Side-chain replacements in a nanobody against human ribosomal protein eL32

Our target is human large ribosomal subunit protein eL32: AALRPLVKPKIVKKRTKKFIRHQSDRYVKIKRNWRKPRGIDNRVRRRFKGQILMPNIGYGSNKKTKHMLPSGFRKFLVHNVKELEVLLMCNKSYCAEIAHNVSSKNRKAIVERAAQLAIRVTNPNARLRSEENE

Our starting binder is this nanobody: ELQLVESGGGLVQAGGSLTVSCAASGRTSGILGQGWSRQAPGKERELVAGINDDGHMKYADTVKGRFTISRDNAKNTLYLQMNSLKPEDTAMYYCAAIALERENIFYAYWGQGTQVTVSG

The predicted pose of the binder on its target:
């Protein structure tokens, strides 16, 4: 279709689970945000079998698919029609996401212009008259 | 954080050549698309040339065959070689880069512009 990306490579996720801090499940004071364990006898630091995994560079996403949505596009933030037209350089690689703070009137203008330029918009109907047309 | 500084503009006679450049500094990782736009007095800004992260280049019909976009990754510098310049090429030339804004969303960043004036 006209609004599909030029290239849609296979997206390989190397890990789908979030890295959690050791013992965050045992103590309320320990938040889940990852922190490297530093204890001499810590089994996670020592990488014992069956322990939680630590982040490392090998889990990084492939550069060609990094930041890519399942559709194959990357999101591009726009606040107005002028910013949308920058995507003319690469509209097959990016889709537009309209900023949260854009009024419904300006949002409609951006959506209309995107259609003329064959640019996909991820959130075209946000803040439109949704309560009245449901 | 990402800063783009254009240079190399100036006055040149019709038929002449000029190279403008755009140095990127600050946070330069995550730049996936770059290009040049221009704005003549009283006119809307228009795309002149662009280059995607996959190497595809695009030129406006008005400059095709006369302008060449290129990039030196070692210097983080984008170039526009302009040949066979015409008076209608007179404009403020702006460098643009599409770079990661935050958490999986991209945004366009612009330089301050460099003036190119073609006489004759």
């Amino acid at each position: 279709a006209a609004l599909r990306p030029l290239v849609k490579p296979k997206i390989v996720k190397k890990r789908t689970k979030k890295f959690i801090r050791h013992q965050s499940d045992r103590y309320v004071k320990i938040k889940r945000n990852w922190r490297k364990p530093r204890g001499i006898d810590n089994r996670v630091r020592r990488r014992f079998k069956g322990q939680i995994l630590m982040p490392n560079i090998g889990y990084g996403s492939n550069k060609k698919t990094k930041h890519m949505l399942p559709s194959g596009f990357r999101k591009f933030l726009v606040h107005n029609v002028k910013e949308l037209e920058v995507l003319l350089m690469c509209n097959k690689s990016y889709c537009a996401e309209i900023a949260h703070n854009v009024s419904s009137k300006n949002r409609k203008a951006i959506v209309e212009r995107a259609a003329q330029l064959a640019i996909r918009v991820t959130n075209p109907n946000a803040r439109l008259r949704s309560e009245e047309n449901e | 954080e990402l800063q783009l500084v254009e240079s190399g503009g100036g006055l040149v006679q019709a038929g002449g050549s000029l190279t403008v450049s755009c140095a990127a500094s600050g946070r330069t990782s995550g730049i996936l698309g770059q290009g040049w736009s221009r704005q003549a007095p009283g006119k809307e800004r228009e795309l002149v040339a662009g280059i995607n992260d996959d190497g595809h280049m695009k030129y406006a019909d008005t400059v095709k065959g006369r302008f060449t976009i290129s990039r030196d990754n070692a210097k983080n510098t984008l170039y526009l070689q302009m040949n066979s310049l015409k008076p209608e090429d007179t404009a403020m030339y702006y460098c643009a880069a599409i770079a990661l804004e935050r958490e999986n969303i991209f945004y366009a960043y612009w330089g301050q512009g460099t003036q190119v004036t073609v006489s004759g």

The site spans a target strand, R74 to L77, a helical stretch around E83, V86 and M89, and nearby residues including H67, K92 and Y94. The nanobody meets it mainly through CDR3. Numbering runs sequentially along each chain, without an antibody scheme.

Every structure here is a computed model, and every outcome a prediction rather than a measurement. Each mutant is built on, and compared with, the best design so far, which we call the template.

1. We begin with L32->Y, N52->F, N104->Q and F106->Y. In the template, L32 touches target R74, N52 grazes target M89 and C90, and N104 hydrogen-bonds to target H67. Binder F106 sits among target H67, R74, F76 and Y94, its backbone paired with target K75 and L77. In the prediction, this set seems to hurt binding badly, and we keep the template. The mutant cannot be placed reliably, so we have no new contacts to read. Larger side chains may crowd the site, but we cannot blame any one replacement.

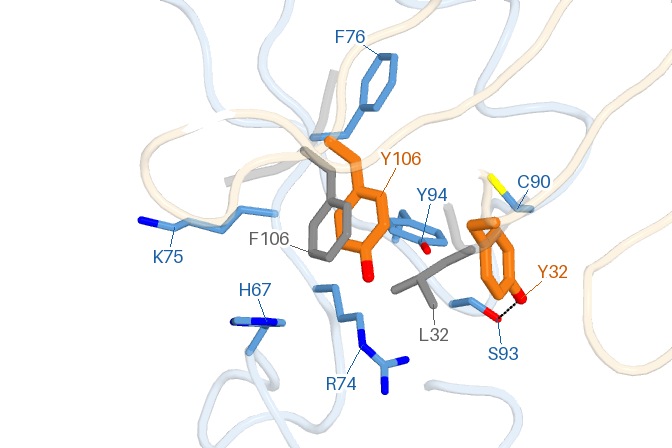
Binder replacements F106->Y and L32->Y, old side chains in gray and new in orange, with target residues including H67, R74, F76 and Y94 in blue. The close-ups each come from a single predicted structure, whose polar contacts are dashed; the description keeps to bonds found in a majority of the models.

2. Next come H56->D and Y107->R. Binder H56 has no stable partner, while Y107 lies against target L77, H79 and E83 and hydrogen-bonds to that glutamate. The predicted hold on the target is slightly looser, so the template stays. Of those partners, R107 keeps only H79. Losing the tyrosine's contacts may outweigh gains elsewhere, including a salt bridge from binder E44 to target R113.

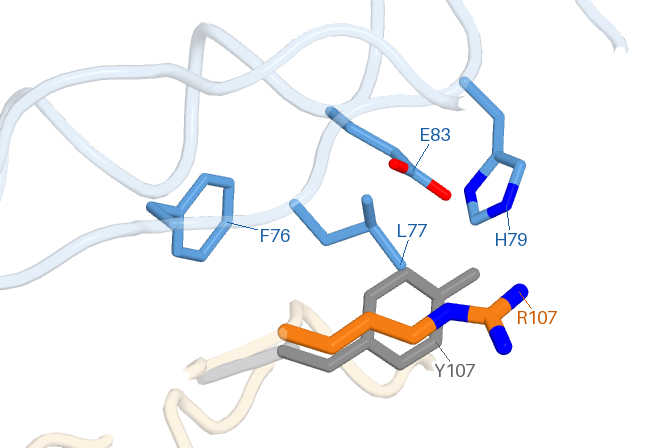
Binder Y107->R beside target F76, L77, H79 and E83.

3. Now take R102->S, I105->L, Y107->R and A108->V, all in CDR3. R102 makes no lasting contact, I105 touches target K75, L77 and E97, Y107 meets target L77, H79 and E83, and A108 rests on target F76 and V86. Predicted affinity stands level with that of the template, which we retain. The binder shifts: L105 keeps target K75 and L77, R107 only skims L77, and V108 meets target E83 and V86. New packing by binder L32 and N52 may offset what CDR3 gives up.

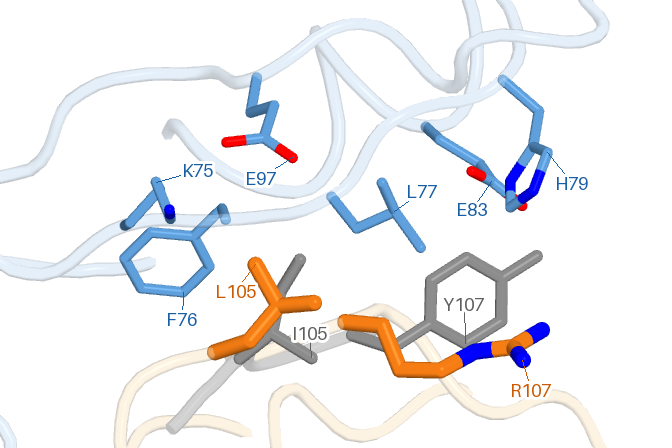
Binder I105->L and Y107->R with target K75, L77, H79, E83 and E97.

4. This mutant pairs I98->V with Y107->R. I98 nestles against target F76, V86 and Y94, and Y107 against target L77, H79 and E83. The pair seems to hurt modelled binding and is set aside. R107 forms a salt bridge with target E83, but the tyrosine's packing is gone, and the shorter V98 no longer reaches target V86. Charge pairing apparently fails to repay the lost nonpolar contact.

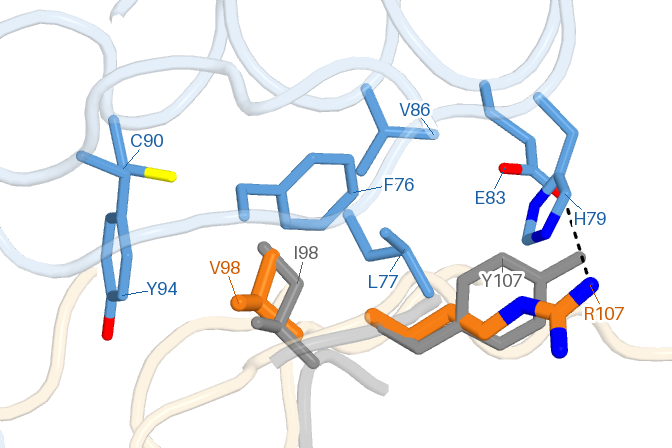
Binder I98->V and Y107->R with target F76, L77, E83, V86 and Y94.

5. Consider L32->S with I105->L. L32, in CDR1, leans on target R74, and I105 on target K75, L77 and E97. The computed hold is tighter, and this mutant becomes the template. S32 hydrogen-bonds to target Y94, while L105 keeps target K75 and L77 but loses E97. A small hydroxyl may suit this polar edge of the site better than leucine does, although the two replacements are not tested apart.

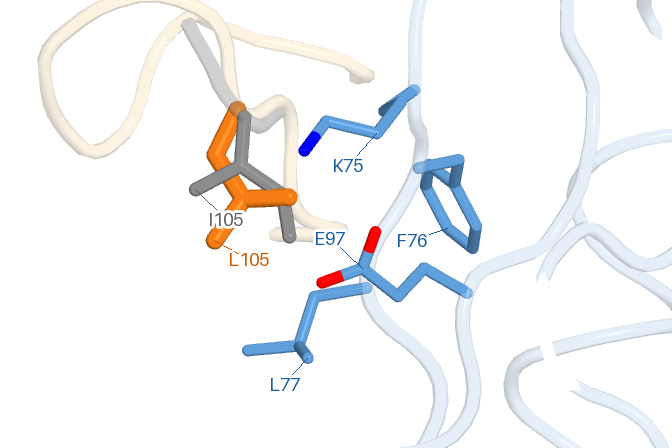
Binder I105->L beside target K75, F76, L77 and E97.

6. Here we have a single replacement, L100->S, at a CDR3 leucine that rests against target H67. Predicted affinity stands below that of the template, so leucine stays. Serine scarcely reaches the histidine, neighbouring hydrogen bonds rearrange, and binder Y107 loses its contact with target H79 and its hydrogen bond to target E83. The leucine probably both covers H67 and helps position the loop.

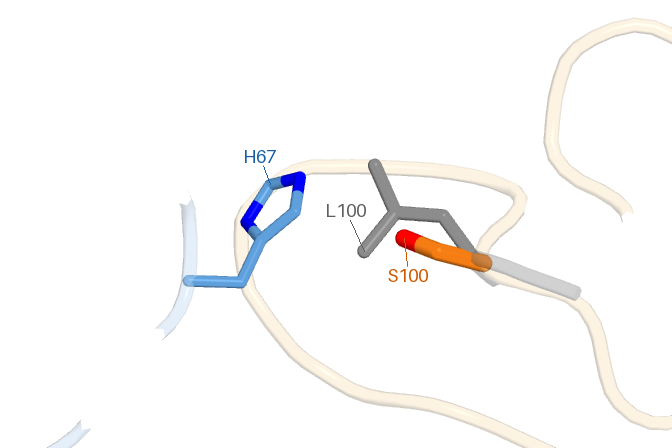
Binder L100->S beside target H67.

7. We turn to I98->V with L100->P. The isoleucine touches target F76, V86 and Y94, and the leucine target H67. Together these seem not to matter for predicted binding, and the template is unchanged. V98 this time keeps those partners and also meets target C90, while P100 stays against target H67. Set beside the serine result, this suggests that position 100 needs nonpolar contact more than it needs leucine itself.

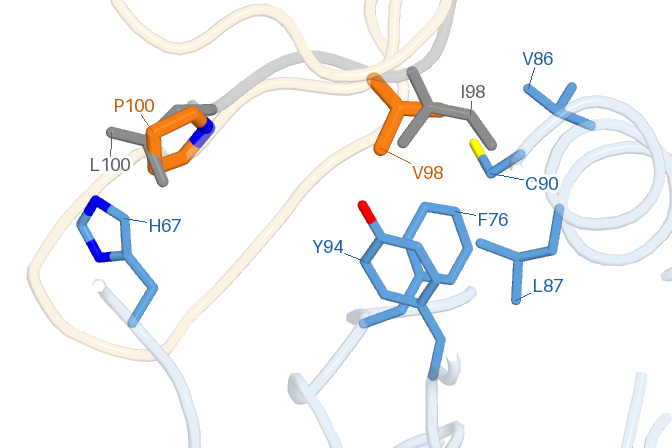
Binder I98->V and L100->P with target H67, F76, V86, C90 and Y94.

8. Next is E101->Y, at a CDR3 glutamate with no settled target contact. The modelled hold is tighter, and we carry this mutant forward as the template. Y101 lies against target L77. Because the replacement comes alone, it earns the credit; the likely reason is that its ring covers a nonpolar surface the glutamate leaves unused.

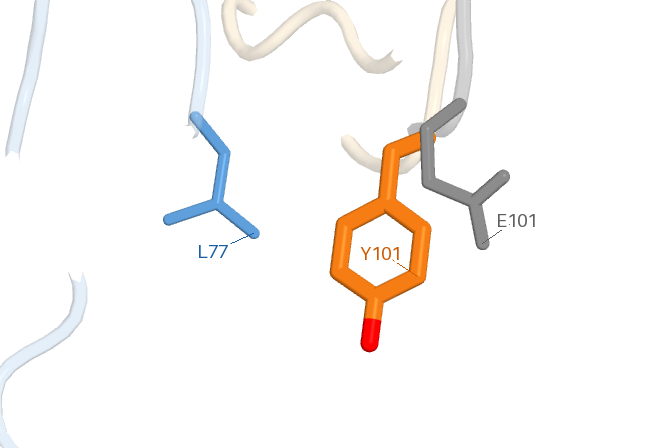
Binder E101->Y beside target L77.

9. Now we combine Q34->M, N52->D, L105->I and Y107->R. Q34 brushes target M89, and N52 hydrogen-bonds to target N91 and touches K92. L105 meets target K75 and L77, and Y107 target L77, H79 and E83. Expected affinity stands slightly above that of the template, so this mutant takes its place. Yet each new side chain makes only glancing contact, and binder F106 loses its packing against target F76. The contacts do not explain this small gain.

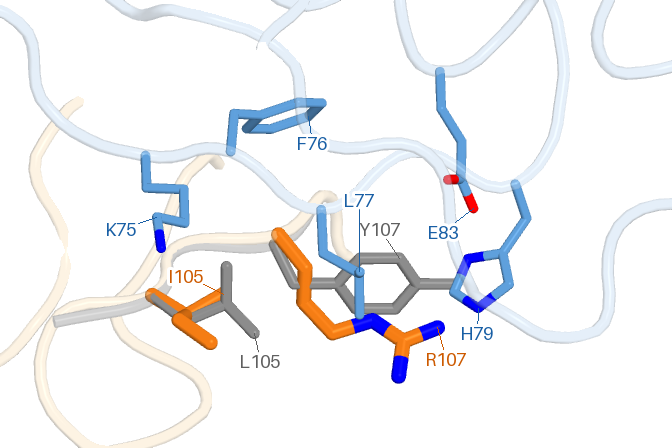
Binder Y107->R and L105->I with target K75, F76, L77, H79 and E83.

10. Take S32->I with D54->E. S32 hydrogen-bonds to target Y94, and D54, in CDR2, just reaches target K92. The pair seems to hurt computed binding, and we keep the template. I32 touches target Y94 without the hydrogen bond, and binder I98 loses contact with that tyrosine. E54 gains salt bridges to target K64 and K92, but the disturbance around Y94 plausibly costs more.

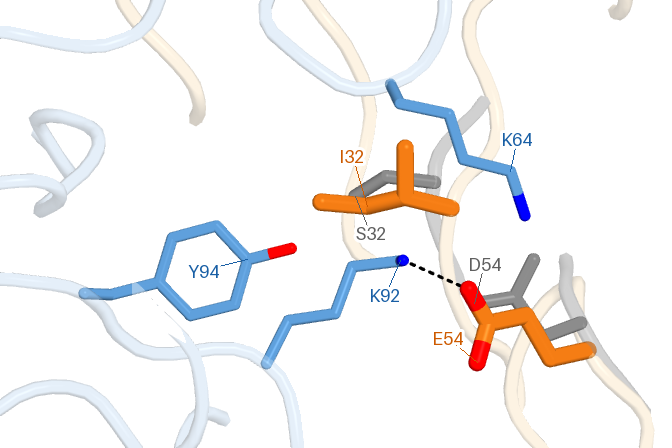
Binder S32->I and D54->E with target K64, K92 and Y94.

11. This mutant carries H56->D, M57->T, I105->L and A108->V. In the template, H56 touches target N91, M57 has no regular partner, I105 grazes target K75 and L77, and A108 meets target F76, E83 and V86. The predicted hold is neither tighter nor looser, and the template stands. V108 keeps alanine's partners, L105 makes fuller contact with the target strand, and D56 and T57 only skim target N91. Binder I98 also loses target L87, so small gains and losses may cancel.

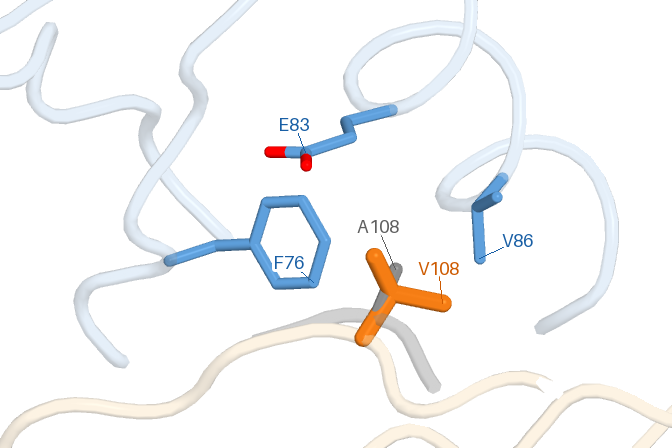
Binder A108->V with target F76, E83 and V86.

12. Now consider S32->N, H56->D, A99->G and N104->G. S32 and N104 hydrogen-bond to target Y94 and H67 respectively, H56 touches target N91, and A99 makes no sustained contact. Computed affinity stands level with that of the template, which stays. N32 preserves the bond to target Y94, and G104 bonds to target H67 through the backbone. Binder D56 and D52 form salt bridges with target K92 as binder D53 loses its own, so the lysine may simply be trading partners.

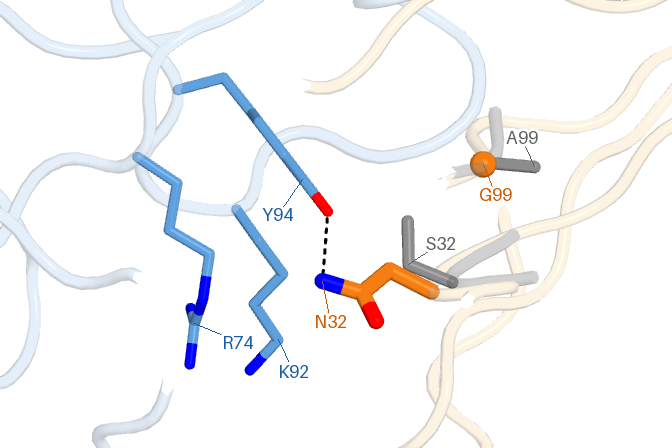
Binder S32->N and A99->G with target R74, K92 and Y94.

13. Here S32->E comes with M57->T. The serine bonds to target Y94, and the methionine has no consistent contact. These seem not to matter for modelled binding, and neither is carried forward. E32 keeps the hydrogen bond, adds a salt bridge to target R74 and touches target K92, while T57 remains unengaged. The cost of stripping water from the charges may cancel the benefit of pairing them.

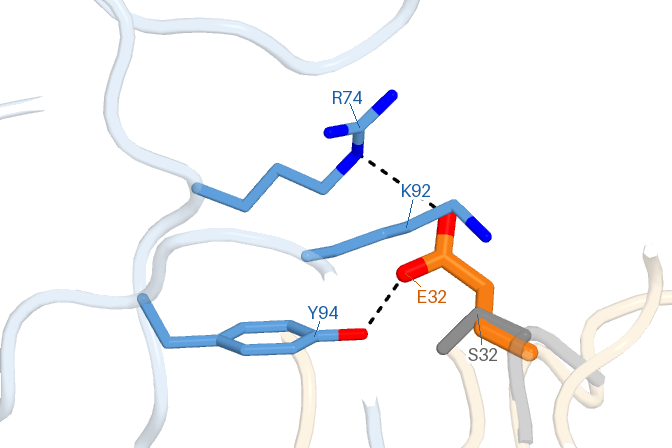
Binder S32->E with target R74, K92 and Y94.

14. We move to S32->E, H56->D, A99->G and I105->L. Beforehand, S32 bonds to target Y94, H56 meets target N91, A99 lacks a stable partner, and I105 brushes target K75 and L77. The expected hold is neither tighter nor looser, so the template remains. E32 again engages target R74, K92 and Y94, D56 hydrogen-bonds to target N91, and L105 settles against the target strand. Again, the added polar contacts may be worth little more than the bonds to water they replace.

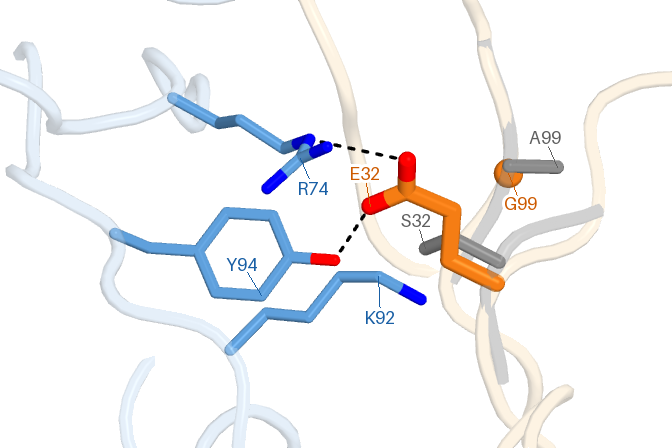
Binder S32->E and A99->G with target R74, K92 and Y94.

The best design overall is mutant 9: ELQLVESGGGLVQAGGSLTVSCAASGRTSGISGMGWSRQAPGKERELVAGIDDDGHMKYADTVKGRFTISRDNAKNTLYLQMNSLKPEDTAMYYCAAIALYRENIFRAYWGQGTQVTVSG

It differs from the start by L32->S, Q34->M, N52->D, E101->Y and Y107->R, with position 105 back at isoleucine. Its predicted binding is far better than that of the start, though the modelled interface is only moderately certain.

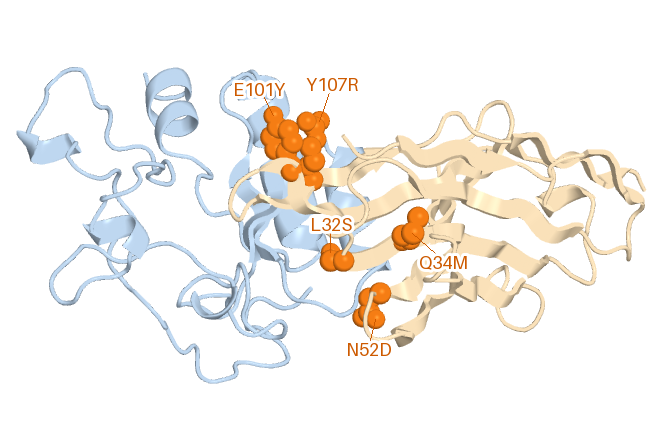
The whole final complex, with the target in pale blue, the binder in pale orange and side chains that differ from the start as orange spheres.

So what does this target want? The predictions favor a largely nonpolar CDR3 surface. Binder I98 sits against target F76, V86, L87, C90 and Y94, while binder F106 meets target H67, R74 and Y94 and pairs its backbone with the target strand. Binder A108 and framework L47 and W110 cover the helical stretch. The clearest evidence, from single replacements, favors tyrosine at 101 against target L77 and a nonpolar side chain at 100 against target H67.

At binder position 32, the predictions lean toward a hydrogen-bonding partner for target Y94: serine, asparagine and glutamate all serve, though each appears only alongside other replacements. Position 105 accepts leucine or isoleucine, 108 accepts alanine or valine, and the evidence on arginine at 107 is mixed. The predictions argue against serine at 100 and, less directly, against bulky hydrophobic residues at 32 or enlarging 32, 52, 104 and 106 together. Extra salt bridges around the rim bring no clear predicted gain, so avoid trading central packing for them.